Student: How does an antibody grip a mostly helical site where acidic and basic side chains lie among methionines and valines? The target is a stress-response A/B barrel domain-containing protein from Paracoccaceae.

Target sequence: MLLKHCVFLNFKSDVSDDEKEAIMEGLASLVDVVDGVLDMSFGSNLDFENKTPEFDYGFVVTFRDRNAHLAYEMHKTHVEMGGRLVDACVGDYEGITVFDLEV

Starting Fv: VH: EVQLVQSGAEVKKPGESLKISCKGSGYTSTFYYDGWVRQMPGKGLEWMGDILPRFDLKTYSEKFKVQVTISADKSISTAYLQWSSLKASDTAMYYCARSLLGKNNDADGIFAYWGQGTLVTVSS VL: DIVMTQTPLSLSVTPGQPASISCRSSQSLTFSEDNTYLHWYLQKPGQSPQLLIYKASNRASGVPDRFSGSGSGTDFTLKISRVEAEDVGVYYCSQNYYTTPTFGQGTKVEIK

Computed backbone of the complex, before any changes:
Amino acid sequence: MLLKHCVFLNFKSDVSDDEKEAIMEGLASLVDVVDGVLDMSFGSNLDFENKTPEFDYGFVVTFRDRNAHLAYEMHKTHVEMGGRLVDACVGDYEGITVFDLEV
Amino acid sequence: EVQLVQSGAEVKKPGESLKISCKGSGYTSTFYYDGWVRQMPGKGLEWMGDILPRFDLKTYSEKFKVQVTISADKSISTAYLQWSSLKASDTAMYYCARSLLGKNNDADGIFAYWGQGTLVTVSS
Amino acid sequence: DIVMTQTPLSLSVTPGQPASISCRSSQSLTFSEDNTYLHWYLQKPGQSPQLLIYKASNRASGVPDRFSGSGSGTDFTLKISRVEAEDVGVYYCSQNYYTTPTFGQGTKVEIK
Repeated sequence: MLLKHCVFLNFKSDVSDDEKEAIMEGLASLVDVVDGVLDMSFGSNLDFENKTPEFDYGFVVTFRDRNAHLAYEMHKTHVEMGGRLVDACVGDYEGITVFDLEV
Repeated sequence: EVQLVQSGAEVKKPGESLKISCKGSGYTSTFYYDGWVRQMPGKGLEWMGDILPRFDLKTYSEKFKVQVTISADKSISTAYLQWSSLKASDTAMYYCARSLLGKNNDADGIFAYWGQGTLVTVSS
Repeated sequence: DIVMTQTPLSLSVTPGQPASISCRSSQSLTFSEDNTYLHWYLQKPGQSPQLLIYKASNRASGVPDRFSGSGSGTDFTLKISRVEAEDVGVYYCSQNYYTTPTFGQGTKVEIK
């Protein structure tokens, strides 16, 4: 049984592509650092069915279990890159939508 | 093995600027934090702040946030601690310490490697 | 900031006898079953600090097995089963629970 942490957001219009990449690469680096962080995928919301205009970007992190998810959230790099992410998003913290799925 | 070598002792007057350095060797990855720790004469250890050079991620102690600037040059594995205007109360030993990141490190995320210290003396 | 409180602040020990140092944090450092963000350092006279114990109970590389750490939550203990002359120095507990590490006041260990 695995956990999928699915995060959806809308970047502010003045956030550069370089800053978006730095944030995502920083968060993704934890796959190599935190035991039980198994994978991370990220990218633009292509919204093929025109259902989610409020989200332009997202990422999915796969965890072995709840302990790995907690260790990821507590990691210094995650806390710092998460802060940059929040500052980069329309609506700041409240503009980010999260689903945590058991799979 | 990982080694941290700090710049030499400094004798300064109040109001002068100073930049001290900490150069690492023995680790080729860019996944690490370099931190600065102050030890005033006869006192304990105080974390001042740190930097992850790969992503330019800086964290400061609130006590030191407006007093010093932390920076790094990852191409030469070197971190810096800088004052724009020294005070006599800045007289202390300053250590750098490195926290390696990654699953293969024994003390991942913890300051396991320390420089020899840089003594800064500020007197009129 | 998480306040780290050590007791005693000074300890005088007969060689070959055990020593015990306590560290208490102002909030829990145990986040999950096996994740504890409490570490111990030794600063020998005239030397830089060196990592002794990490994550409450793991000895750093090269640290003799007479050193052991224990505890969870807010209460932690460092024990030296038989104190030797080279163990003299100041022992610090430290936490890295979030982004802002802090140290205890230190415990000076001397040989009497």

Tutor: It has to cover nonpolar surface without stranding charges away from water. All structures and binding effects here are computed predictions, not experimental findings. Numbering is sequential along each chain. Antibody residues are labelled heavy or light, and unlabelled residues belong to the target.

Student: The first trial is light T99Q in CDR-L3. The threonine rests against K76, V79 and E80, with a backbone hydrogen bond to K76. What happens?

Tutor: The predicted effect is negative, so the starting design remains the current lead. No reliable binding arrangement emerges; perhaps glutamine is too long for this spot.

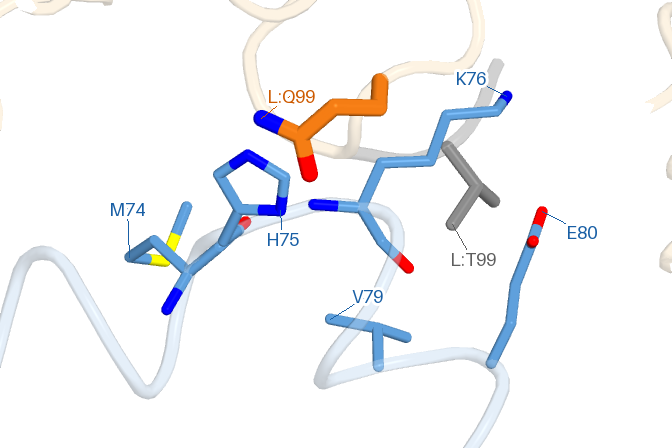
Light T99Q overlaid on the earlier pose near K76, V79 and E80, with the old side chain gray, the new orange and target residues blue. The close-ups each come from a single predicted structure, whose polar contacts are dashed; some don't hold up in repeat predictions, and the text doesn't count them.

Student: What about light F31Y in CDR-L1, where phenylalanine lies against L70 and M74?

Tutor: The effect is neutral by the score, and the substitution is dropped. Tyrosine touches the same pair, so its hydroxyl apparently adds little.

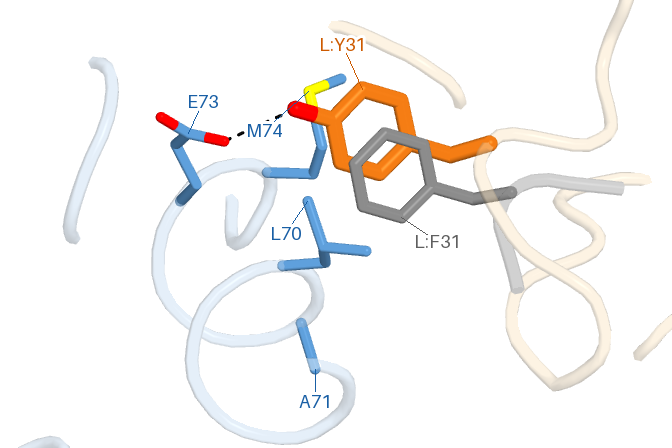
Light F31Y beside L70, A71 and M74.

Student: Heavy G102 in CDR-H3 only grazes D32 and V33. How does heavy G102R fare?

Tutor: About level with the current lead, which stands. Arginine also just brushes them, forming no salt bridge with D32.

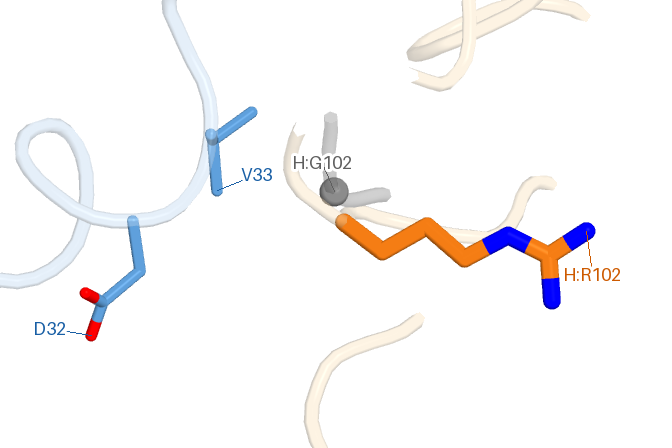
Heavy G102R beside D32 and V33.

Student: Next door is heavy K103R. Lysine contacts D32 and V33 and hydrogen-bonds to the backbones of V31 and D32.

Tutor: The prediction is essentially unchanged, so lysine stays. Arginine keeps those hydrogen bonds and gains a salt bridge to D35, but loses packing against D32. These changes may cancel.

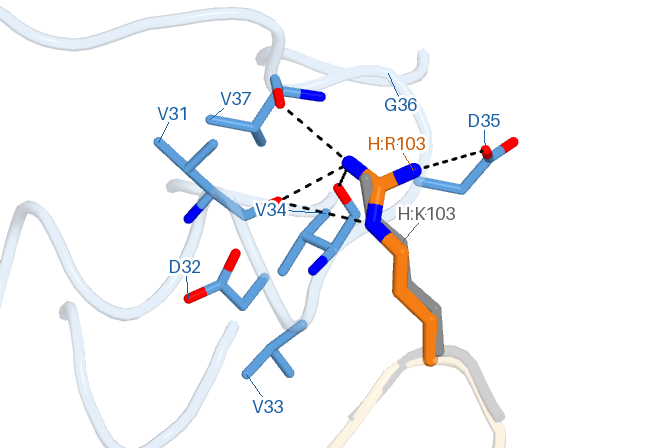
Heavy K103R near V31, D32, V33 and D35.

Student: And heavy D50Y with heavy D108L? The first aspartate, in CDR-H2, pairs with K76 but sits near the like-charged E80. The second, in CDR-H3, skims V33.

Tutor: The pair is far inferior by the score and is discarded. The antibody cannot be placed with confidence. Losing the salt bridge may outweigh any relief of repulsion, though either substitution could be responsible.

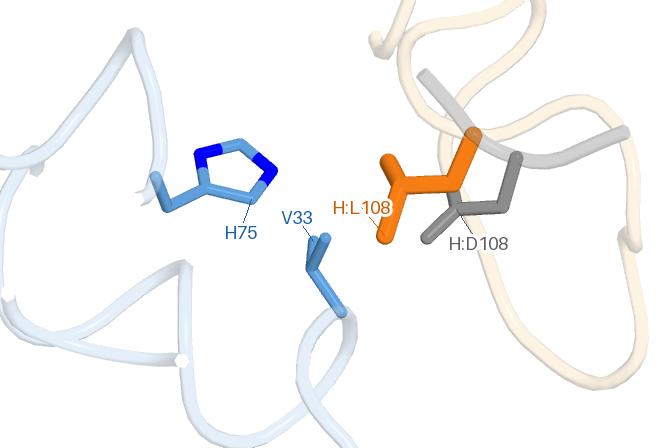
Heavy D108L overlaid on the earlier pose near V33 and H75.

Student: Heavy L57 in CDR-H2 nestles against E80 and M81. What does heavy L57Y do?

Tutor: Its predicted effect is strongly negative, and leucine stays. The binding arrangement becomes uncertain, possibly because a rigid ring cannot fit where leucine does.

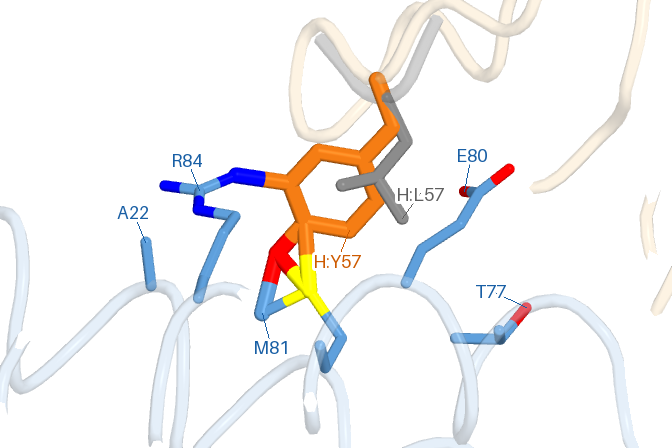
Heavy L57Y near E80, M81 and R84.

Student: Now heavy S99A comes with light T99V. The serine, in CDR-H3, has no persistent target contact; the threonine meets K76, V79 and E80.

Tutor: This design is superior by the score and becomes the current lead. Alanine makes no steady contact either, while valine preserves the packing and backbone hydrogen bond. Unlike glutamine, valine keeps threonine's compact shape, and its extra methyl may suit V79. Still, neither substitution can be credited alone.

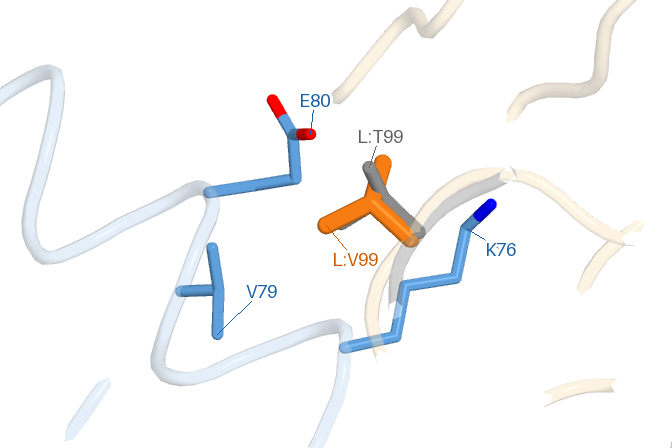
Light T99V beside K76, V79 and E80.

Student: What of heavy F31M with heavy F55G? Heavy F31, in CDR-H1, touches S29 and V33. Heavy F55, in CDR-H2, covers E25, G26 and S29 and makes a backbone hydrogen bond to R84.

Tutor: The predicted effect is large and negative, so neither is kept. No dependable complex is modelled. G26 probably leaves room for a ring to lie against the helix, space that another glycine cannot fill, but the methionine may contribute too.

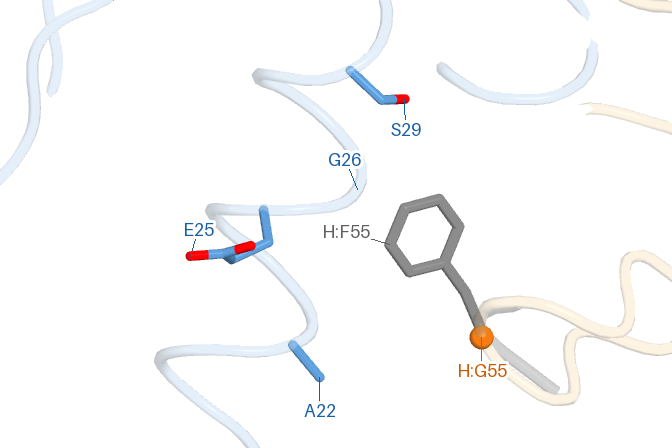
Heavy F55G overlaid on the earlier pose near E25, G26 and S29.

Student: Another trial pairs heavy G102M, at the fringe of D32 and V33, with light F31D, replacing the ring on L70 and M74.

Tutor: It is inferior by the score and is set aside. Methionine remains peripheral and aspartate holds no steady contact, although light E33 now meets N67. Putting a charge beside that nonpolar patch is the likelier cost.

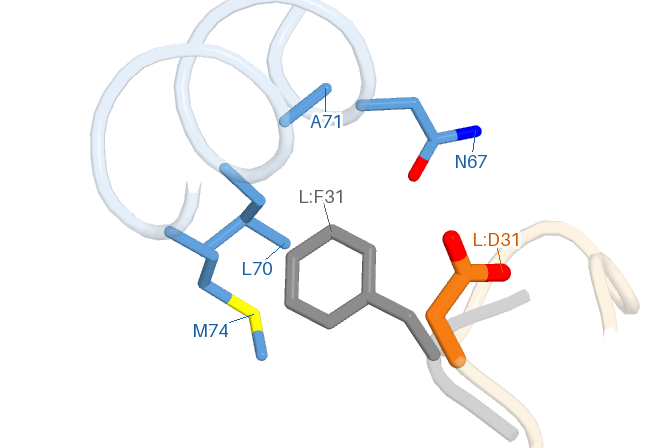
Light F31D near N67, L70 and M74.

Student: Light Y37 in CDR-L1 also leans on M74. How about light Y37F?

Tutor: The predicted effect is positive, and it joins the current lead. Phenylalanine still touches M74, so the contacts do not explain the gain. Shedding a hydroxyl may make the ring easier to bury.

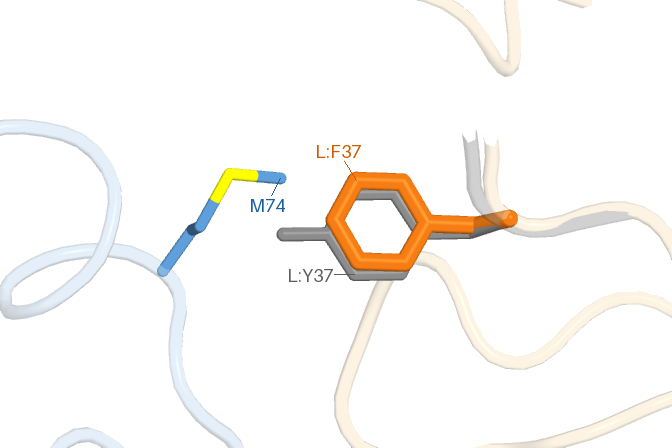
Light Y37F beside M74.

Student: In the current lead, heavy D108 hydrogen-bonds to H75. What follows from heavy D108S?

Tutor: A design inferior by the score, so aspartate stays. Serine loses that bond and merely grazes V33. Heavy Y33 also loses packing on E80, and heavy F55 on M81, suggesting that the aspartate helps seat the wider interface.

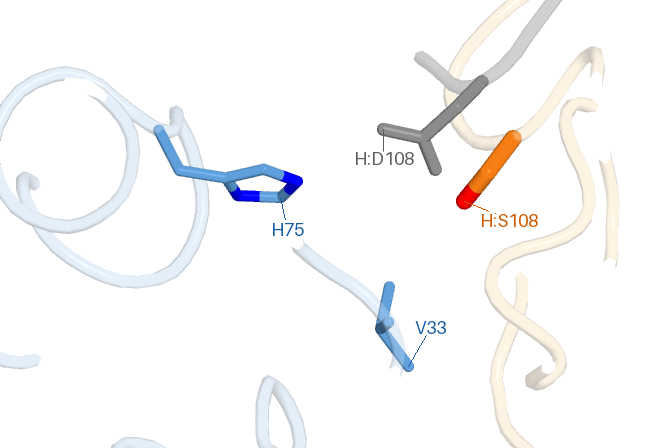
Heavy D108S near V33 and H75.

Student: Consider heavy F55K with heavy T59R in CDR-H2. The phenylalanine now reaches M81 besides its earlier partners, and the threonine hydrogen-bonds to E80.

Tutor: By the score this is far inferior, and the current lead holds. The model finds no trustworthy placement. Nearby acids apparently do not make long cations adequate replacements, though the two effects cannot be separated.

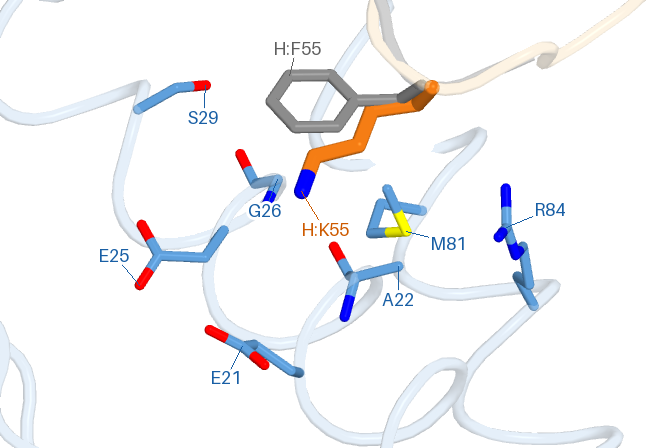
Heavy F55K overlaid on the earlier pose near E25, G26, S29 and M81.

Student: In the same loop, what about heavy L52K with heavy D56S? Leucine contacts T77, and aspartate hardly reaches R84.

Tutor: The predicted effect is strongly negative, and both are dropped. With the complex poorly defined, the cause is unclear. Lysine might be repelled by K76, or losing aspartate might unsettle the loop.

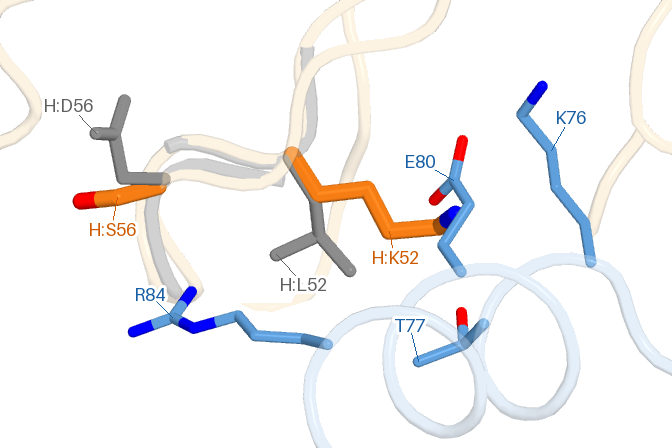
Heavy L52K and heavy D56S overlaid on the earlier pose near K76, T77 and R84.

Student: Heavy F31 currently rests on S29. What does heavy F31L give?

Tutor: A design far superior by the score, which becomes the current lead. Leucine only brushes S29, D32 and V33, and heavy L52 loses its packing on T77, so the contacts offer no clear explanation. A smaller residue may let the loops settle. The earlier methionine cannot test that idea, because it came with heavy F55G.

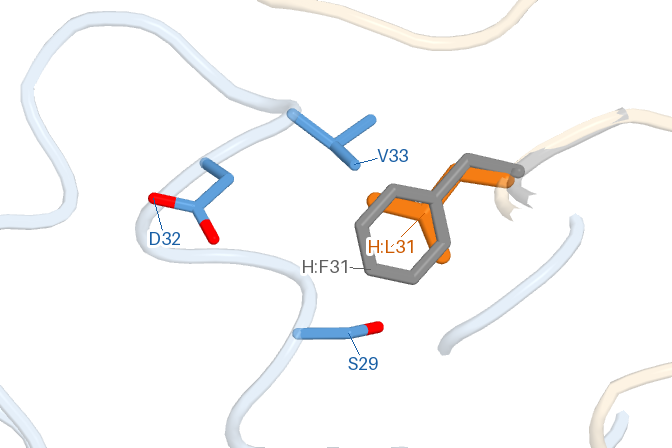
Heavy F31L near S29, D32 and V33.

Student: And heavy L52N with heavy L57N? The first leucine now just skims T77, while the second sits against E80 and M81.

Tutor: The predicted effect is negative, so both leucines stay. Heavy N52 still skims T77; heavy N57 keeps E80 and hydrogen-bonds to R84 but loses M81. Heavy K103 also loses contact with D35, and heavy D108 its bond to H75. The new hydrogen bond seemingly fails to repay those losses.

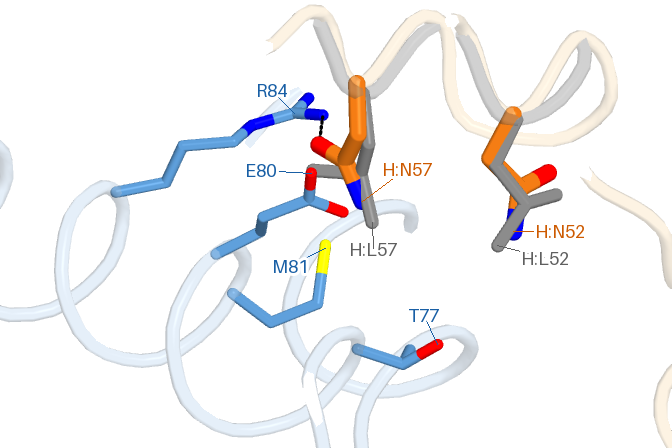
Heavy L57N and heavy L52N near T77, E80, M81 and R84.

Student: Which design is best overall?

Tutor: The one carrying heavy F31L, heavy S99A, light Y37F and light T99V. It is far superior to the start by the score, with a confidently predicted interface.

Final Fv: VH: EVQLVQSGAEVKKPGESLKISCKGSGYTSTLYYDGWVRQMPGKGLEWMGDILPRFDLKTYSEKFKVQVTISADKSISTAYLQWSSLKASDTAMYYCARALLGKNNDADGIFAYWGQGTLVTVSS VL: DIVMTQTPLSLSVTPGQPASISCRSSQSLTFSEDNTFLHWYLQKPGQSPQLLIYKASNRASGVPDRFSGSGSGTDFTLKISRVEAEDVGVYYCSQNYYVTPTFGQGTKVEIK

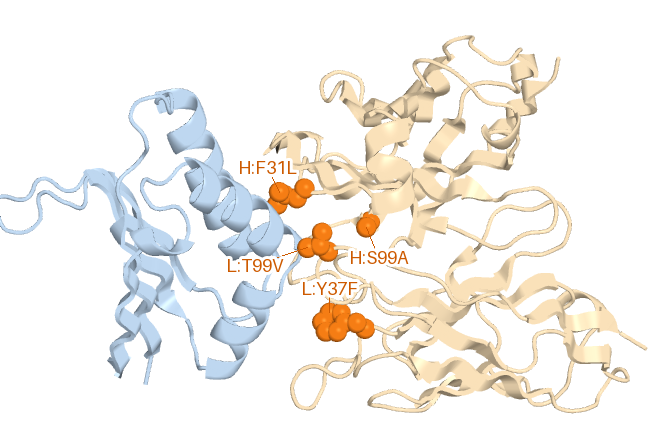
The final complex, with the target pale blue, the binder pale orange and side chains that differ from the start as orange spheres.

Student: So what does this target want from a binder?

Tutor: The predictions favor aromatic rings around M74, from light F31, F37, Y97 and Y98, and a compact residue such as light V99 near V79. They favor nonpolar packing from heavy F55 over G26, heavy L57 against M81 and heavy L101 against V33, with leucine preferred to phenylalanine at heavy position 31.

The favored polar partners are heavy D50 for K76, heavy Y33 for T77 and E80, heavy T59 for E80 and heavy D108 for H75. Lysine or arginine at heavy position 103 serves the backbone around V31.

The predictions argue against glutamine at light position 99, tyrosine at heavy position 57 and serine at heavy position 108. Less certainly, since those substitutions come in pairs, they also disfavor stripping away nonpolar contacts or replacing them with charges.